Interviewer: What is the target?

Designer: A DUF2158 domain-containing protein from Burkholderiales, possibly just one domain of it.

Interviewer: And the site?

Designer: Mostly beta strands, with a few loop residues. The structures and binding effects we discuss are all predictions, not laboratory measurements.

Interviewer: Here is the target sequence: MSQSARITGPVVYREGDGPNITIPEGPIEFQESEFDVTLSWSEGDTRGVTAIPLSDFHRYLAARAIQVEGQPS

The starting binder is an antibody Fv: VH: EVQLVESGGGLVQPGGSLRLSCAASGFTSSNPLMHWVRQAPGKGLEWVASIETFYGRTSYADSVKGRFTISADTSKNTAYLQMNSLRAEDTAVYYCARATVTIRGGAYYISSRLYWGQGTLVTVSS VL: DIQMTQSPSSLSASVGDRVTITCRASQSVLNDLAWYQQKPGKAPKLLIYSVSTLESGVPSRFSGSRSGTDFTLTISSLQPEDFATYYCQQDDLKLRLTFGQGTKVEIK

Modelled complex:
């Protein structure tokens, strides 16, 4: 199930030799799977979606570049 | 020119099954985000299910979970809704809707502009 | 889950009137909000997406705006062809859509 979070610091990611993807500060939704976390964010008239390794997601949490929002129990 | 065409609607008895199809043409992207939305007679619009084909995620409204299955065949540019254990309250016009998707740097960018089909009627009645 | 509370549920107005319709989100949401017009027997017609971006071919009397969790559709000078039901639609990054309950606009 997807959960809410915020980008509050640098989240920059590159797949292969392509350009860097910088996810803008602000609200995101994430959905954890077995090995990956899918991140969704708003960008102008579009919505960006990418999947990052679970280990990268945890690094961003530890660095407080991603902060999970309090969720109703 | 983009088009979405729904098919597969009809009359079915409670407990029965139907499979709806949504064929897309004229889109330049092969990685769709597709939705099914229904409208019961005299009622508002109700989201039913969504699928995105780039990570294989699906999502369902609580009213249809366990009974309906959304799927897609990207080689045919077609999405499907398998509806099982149908009930009278599932009677509605079913629309498909599609967002365009572009790929940039390993990310998928989904337009907030949706394209809609004309709908297909499903009637569940004894 | 996000709920979109649309108001009013119906209204009557005269040609030339300014009409406003509001959708309130149950929590803070993004700018992925659209407005649709629907006439009987027809599919919904997109008017506005991304809060305020007017769809091609839609008259400039239609506009959209946002204040916090309140989203507003405005028809600056109501025309006879504007008789319809209007819906807001939110796409909140959760791979789902949420619609307001609808507003039926009747021309006096």
């Amino acid at each position: 199930m997807s959960q809410s979070a915020r980008i509050t610091g640098p989240v920059v990611y590159r797949e292969g030799d392509g350009p860097n993807i910088t996810i803008p500060e602000g609200p995101i939704e994430f959905q954890e799977s077995e090995f990956d976390v899918t991140l969704s964010w708003s960008e102008g008239d579009t919505r960006g979606v990418t999947a990052i390794p679970l280990s990268d997601f945890h690094r961003y949490l530890a660095a407080r570049a991603i902060q999970v929002e309090g969720q109703p129990s | 020119e983009v088009q979405l065409v729904e098919s597969g609607g009809g009359l079915v008895q409670p407990g029965g099954s139907l499979r709806l199809s949504c064929a897309a043409s004229g889109f330049t992207s092969s990685n769709p985000l597709m939705h099914w939305v229904r409208q019961a007679p005299g009622k508002g619009l109700e989201w039913v299910a969504s699928i995105e084909t780039f990570y294989g995620r699906t999502s369902y409204a609580d009213s249809v979970k366990g009974r309906f299955t959304i799927s897609a065949d990207t080689s045919k540019n077609t999405a499907y809704l398998q509806m099982n254990s149908l009930r009278a309250e599932d009677t509605a016009v079913y629309y498909c809707a599609r967002a365009t998707v572009t790929i940039r740097g390993g990310a998928y960018y989904i337009s907030s502009r949706l394209y809609w089909g004309q709908g297909t009627l499903v009637t569940v009645s004894s | 889950d996000i709920q979109m509370t649309q108001s009013p549920s119906s209204l009557s107005a005269s040609v030339g009137d300014r009409v406003t319709i509001t959708c309130r989100a149950s929590q803070s949401v993004l700018n992925d909000l659209a407005w649709y017009q629907q006439k009987p027997g027809k599919a919904p017609k997109l008017l506005i997406y991304s809060v305020s971006t007017l769809e091609s071919g839609v008259p400039s009397r239609f506009s959209g705006s946002r204040s916090g969790t309140d989203f507003t559709l405005t028809i600056s000078s109501l025309q006879p062809e504007d008789f319809a039901t209007y819906y807001c639609q939110q796409d909140d990054l959760k791979l789902r859509l949420t619609f307001g309950q609808g507003t039926k606009v009747e021309i006096k």

Numbering is sequential along each chain. How do they meet?

Designer: Binder residues carry VH or VL; the rest are the target's. In CDR-H3, VH Tyr108 and VH Ile110 pair their backbones with Val49 and Arg47. VH Tyr55 lies against Thr38 and Val49 through Ala51, and VL Asp91 forms a salt bridge with Arg47. Each round is compared with the parent, the best design so far.

Interviewer: In what direction, if any, would VH I110T move binding?

Designer: Upward, by prediction, so it becomes the parent. Threonine keeps the backbone hydrogen bond to Arg47 but gives up isoleucine's packing against it. Along CDR-H3, VH Arg104 gains a salt bridge with Glu15, and VH Ala107 and VH Tyr109 reach Tyr13. A smaller, more polar side chain may let the loop settle better.

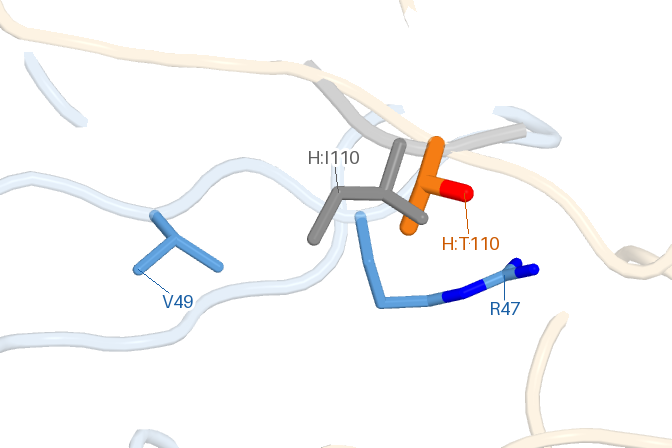
VH I110T, with the old side chain gray, the new one orange, and target residues Arg47 and Val49 blue. The close-ups each come from a single predicted structure, whose polar contacts are dashed; the text goes by what most predictions agree on, which may be fewer bonds.

Interviewer: Does VH Y109H confer improved recognition?

Designer: No; predicted recognition is about the same, and the parent stays. Histidine keeps the contact with Gly48 and adds Arg47, but loses Trp41 and the hydrogen bond to Tyr13. The VH Arg104 bridge to Glu15 also goes, so neither polar link seems essential.

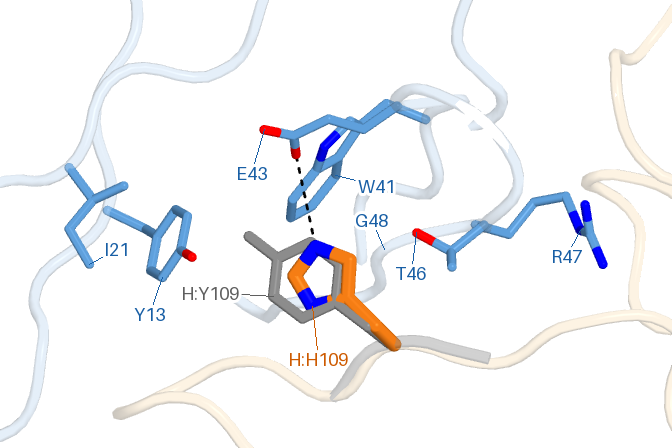
VH Y109H with target residues including Tyr13, Trp41, Arg47 and Gly48.

Interviewer: Can you tell me whether VL L93A, in CDR-L3, improves or worsens binding?

Designer: The prediction is that it worsens it, so leucine stays. Leucine touches Ile28, Glu29, Ser40, Trp41 and Arg47; alanine reaches only Glu29, adding a backbone hydrogen bond there. The binder shifts and VH Tyr55 leaves Val49. A methyl group probably cannot fill leucine's space.

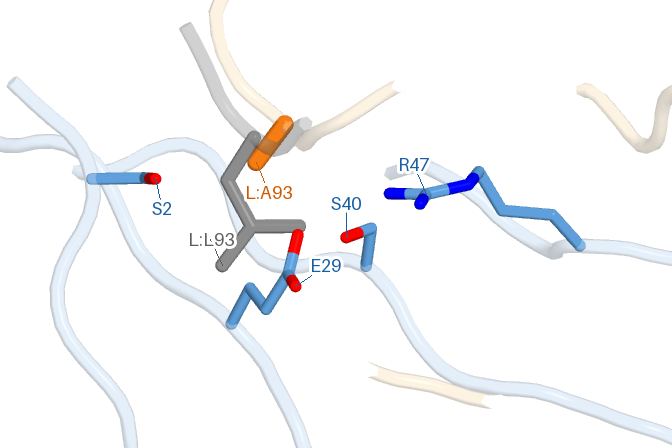
VL L93A with target Ser2, Glu29, Ser40 and Arg47, the old binder superposed on the new pose.

Interviewer: Is binding preserved in the VL D91N variant?

Designer: Yes, essentially preserved in the prediction, so the parent is unchanged. This CDR-L3 residue swaps its salt bridge with Arg47 for a backbone hydrogen bond. The pose moves, with VH Ser112 gaining Asp45 and VH Tyr55 losing Val49. The negative charge appears dispensable.

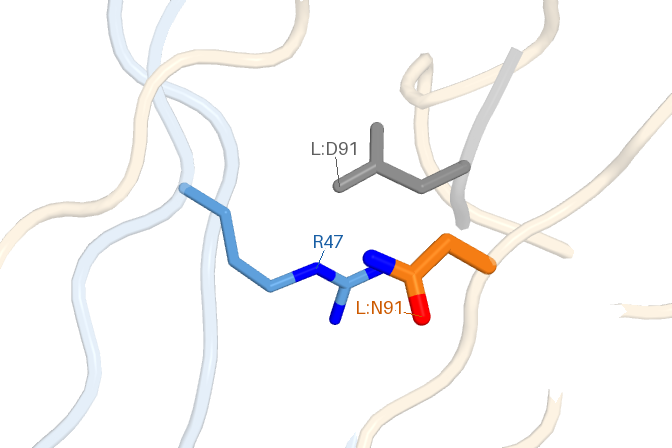
VL D91N beside target Arg47.

Interviewer: How does VL L93W alter the interaction?

Designer: The modelled interaction is diminished, and the mutation is dropped. Tryptophan leaves Ile28 and Trp41, spreads onto Ser2, Phe30, Gln31 and Thr38, and hydrogen-bonds to Glu29. But VH Tyr55 loses Val49 and VH Arg57 loses Thr38. With alanine also faring worse, fit seems to matter more than contact area.

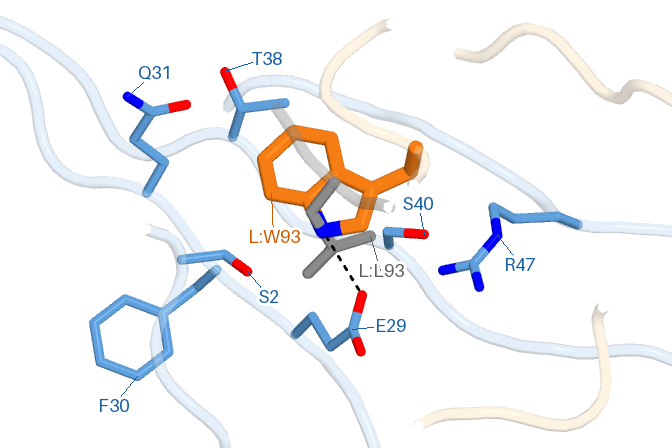
VL L93W with target residues including Glu29, Phe30 and Thr38, the old binder superposed on the new pose.

Interviewer: Which way, if any, would VH G106S in CDR-H3 move binding?

Designer: Upward in the prediction, making a new parent. Serine keeps glycine's backbone hydrogen bond to Thr50 and bonds to the backbone of Arg14 through both its own backbone and its hydroxyl. VH Tyr109 also gains a hydrogen bond to Glu43. A small polar side chain plausibly helps fasten the loop between the two strands.

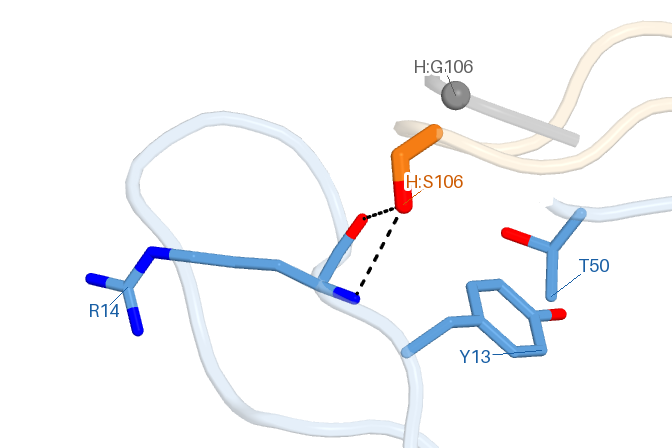
VH G106S with target Tyr13, Arg14 and Thr50.

Interviewer: Do VH S106W and VL L93I together improve recognition?

Designer: No, predicted recognition worsens, and neither is kept. Tryptophan holds on to Thr50 and leans against Glu15, but loses the bonds to Arg14. Isoleucine extends the parent's Glu29 and Ser40 contacts to Ser2, Phe30, Thr38 and Leu39. Losing Arg14 is a plausible cost, though either mutation could be responsible.

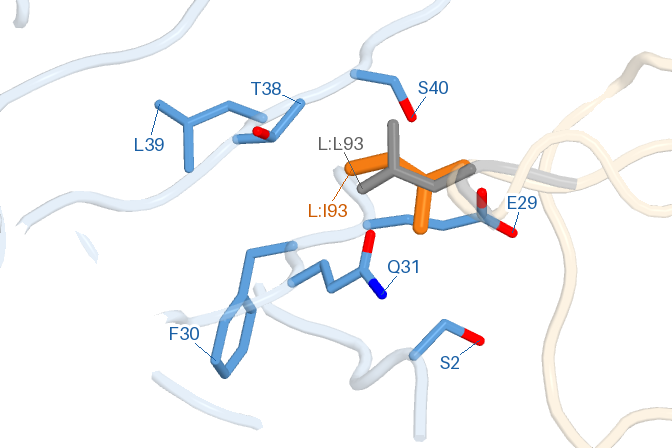
VL L93I with target residues including Glu29, Phe30, Thr38 and Ser40.

Interviewer: Do VL D32Y and VL T53G improve or worsen binding?

Designer: Neither; the pair is predicted to be neutral and is left out. In CDR-L1, tyrosine replaces aspartate's salt bridge to Arg47 with packing, and hydrogen-bonds to Ser42 and the Trp41 backbone. Those gains may offset the lost charge pair. VL position 53, in CDR-L2, has no lasting contact before or after.

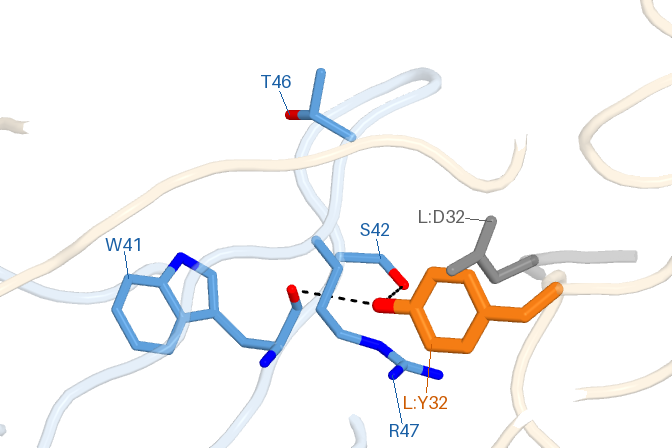
VL D32Y with target Trp41, Ser42, Thr46 and Arg47.

Interviewer: Is binding preserved with VH I103R?

Designer: No, predicted binding is greatly reduced, so isoleucine stays. Neither side chain holds a contact with the target, so the contacts don't explain it. Perhaps isoleucine supports the shape of CDR-H3 in a way that a long, charged arginine cannot.

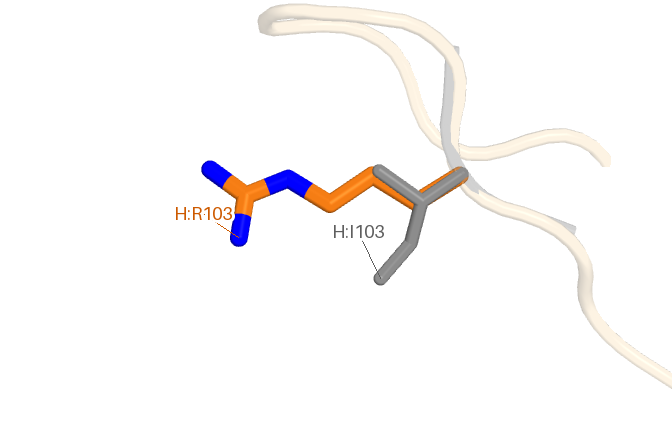
VH I103R, with no target residue near enough to draw.

Interviewer: State how VH S112Y, in CDR-H3, alters the interaction.

Designer: It leaves the predicted interaction about the same, and the parent stands. Serine has no persistent contact here, whereas tyrosine lies along Asp45, Thr46 and Arg47 and hydrogen-bonds to Ser42 and the Asp45 backbone. However, VL Leu30 loses Arg47 and VL Asp32 comes near the like-charged Glu29, which may cancel the gain.

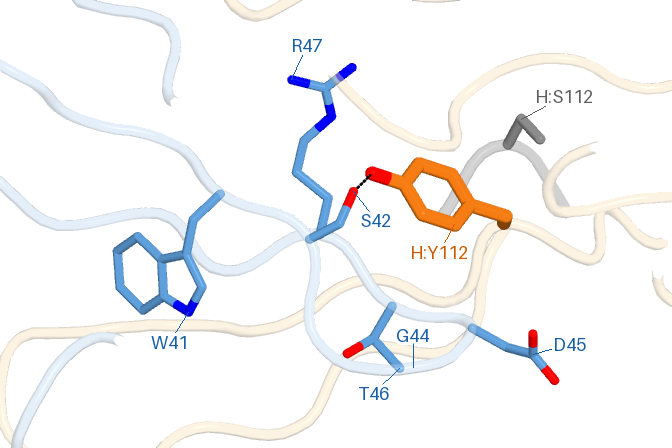
VH S112Y with target residues including Ser42, Asp45, Thr46 and Arg47.

Interviewer: In what direction, if any, would VH Y109F with VL D91L move binding?

Designer: Upward, as modelled, and both enter the parent. Phenylalanine gives up tyrosine's hydrogen bonds to Tyr13 and Glu43, but nestles among those residues, Trp41 and Gly48. Leucine trades the Arg47 salt bridge for a backbone hydrogen bond, and VL Thr53 now meets Asp45. Burying fewer polar groups may help, but neither mutation can be credited alone.

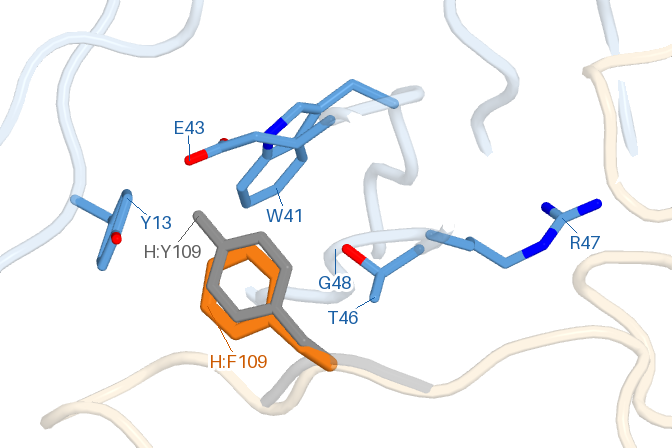
VH Y109F with target residues including Tyr13, Trp41, Glu43 and Gly48.

Interviewer: Does VH Y108L with VL L91D confer improved recognition?

Designer: No, predicted recognition is far worse, and both are discarded. VH Leu108 keeps the backbone pairing with Val49 but loses the ring's packing against it. The restored aspartate only grazes Glu29 and Arg47, without regaining its salt bridge, and VL Asp92 nears the like-charged Glu29. Lost packing and repulsion could both contribute.

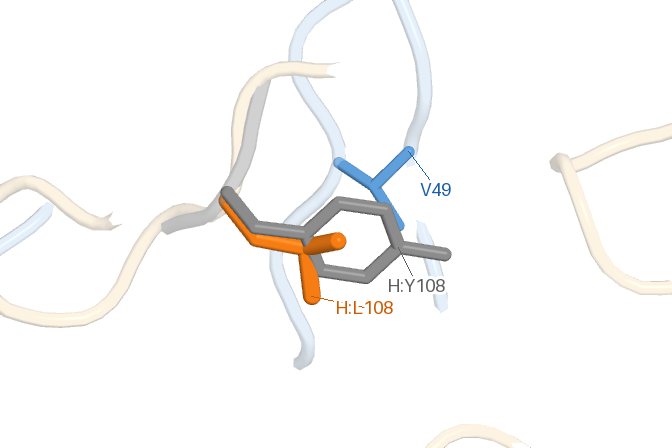
VH Y108L beside target Val49.

Interviewer: Can you tell me whether VH R104Y with VL T53K improves or worsens binding?

Designer: The pair is predicted to worsen it, so the parent stays. VH Arg104 now has a salt bridge with Glu43, which tyrosine exchanges for contact with Glu15 and Ile21. Lysine turns threonine's hydrogen bond to Asp45 into a salt bridge, and VH Tyr55 loses Thr50. The new charge pair apparently fails to compensate, though the blame can't be divided.

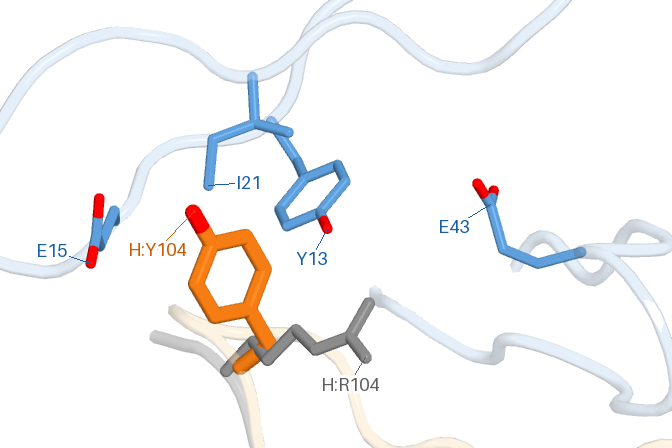
VH R104Y with target Tyr13, Glu15, Ile21 and Glu43.

Interviewer: Is binding preserved in the VH A107F variant?

Designer: No, it falls sharply in the prediction, so alanine stays. Alanine touches only Tyr13; phenylalanine also reaches Ile21, Ile23, Trp41 and Thr50. That sounds attractive for a hydrophobic ring, but neighboring VH Ser106 loses its bonds to Arg14, bonding instead to Glu15 and Thr50. The bulk probably pushes the loop out of place.

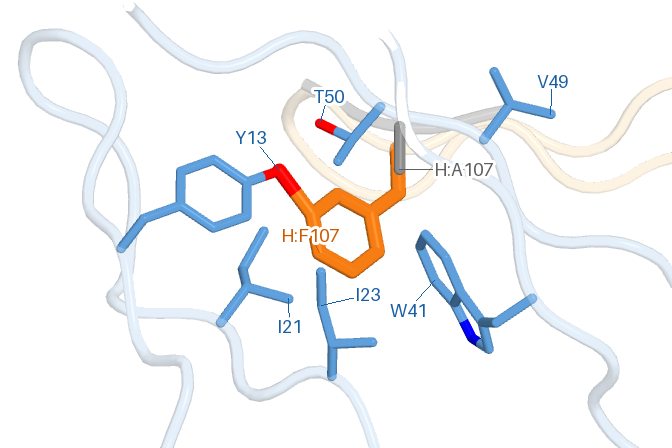
VH A107F with target residues including Tyr13, Ile21, Ile23 and Trp41.

Interviewer: How does VH S112Y alter the interaction on the current parent?

Designer: The predicted interaction is essentially unaltered, and serine stays. Tyrosine again fills an unused position along Asp45 through Arg47, with the earlier hydrogen bonds and another to the Thr46 backbone. Nothing is lost elsewhere this time, so the contacts don't explain the lack of gain.

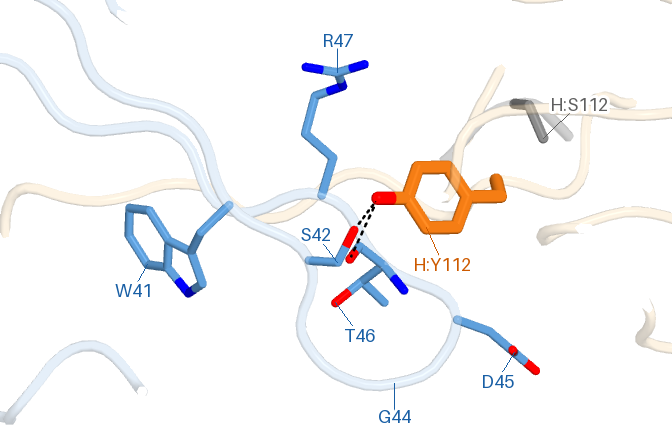
VH S112Y with target residues including Ser42, Asp45, Thr46 and Arg47.

Interviewer: Which way, if any, would VL N31D in CDR-L1 move binding?

Designer: Predicted binding stays put, and so does the parent. Asparagine just brushes Ser42, while aspartate makes a backbone hydrogen bond to it. The new charge finds no partner, which may be why it matters little.

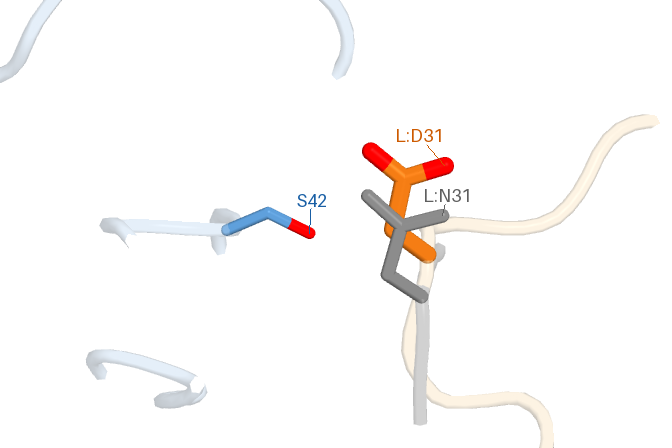
VL N31D beside target Ser42.

Interviewer: Which design is best overall?

Designer: The one carrying VH I110T, VH G106S, VH Y109F and VL D91L. It is predicted to bind far better than the start, with a confidently modelled interface.

Its sequence is: VH: EVQLVESGGGLVQPGGSLRLSCAASGFTSSNPLMHWVRQAPGKGLEWVASIETFYGRTSYADSVKGRFTISADTSKNTAYLQMNSLRAEDTAVYYCARATVTIRGSAYFTSSRLYWGQGTLVTVSS VL: DIQMTQSPSSLSASVGDRVTITCRASQSVLNDLAWYQQKPGKAPKLLIYSVSTLESGVPSRFSGSRSGTDFTLTISSLQPEDFATYYCQQLDLKLRLTFGQGTKVEIK

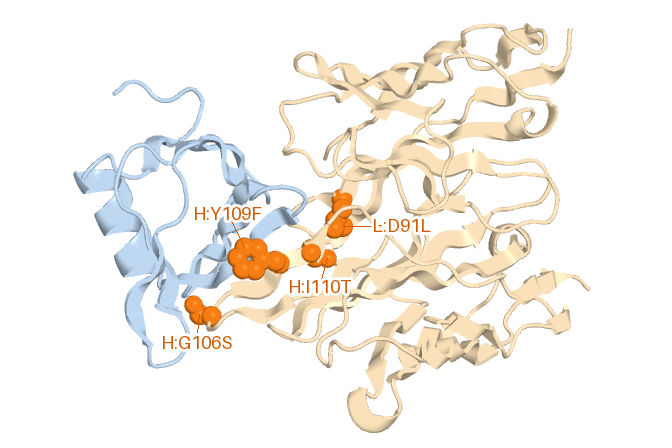
The final complex, with the target pale blue, the binder pale orange and the side chains that differ from the start as orange spheres.

Interviewer: What does this target want from a binder?

Designer: The predictions favor a CDR-H3 that pairs its backbone with Arg47 and Val49 and bonds to Arg14 and Thr50. That goes with serine at VH 106, a small residue at VH 107, threonine at VH 110, and aromatic rings at VH 108 and 109, though the rings' support comes mainly from paired mutations. VH Tyr55 covers Thr50 and Ala51, and VH Arg104 pairs with Glu43.

In VL, they favor a medium-sized leucine at 93, against Glu29 through Gln31 and Thr38. VL Leu30 and VL Asp32 meet Arg47, and VL 91 needs no charge to bond to it. CDR-L2 covers Asp45.

They argue against bulk at VH 107, arginine at VH 103, and either alanine or tryptophan at VL 93. Extra contacts alone, as at VH 112, are no promise of better predicted binding.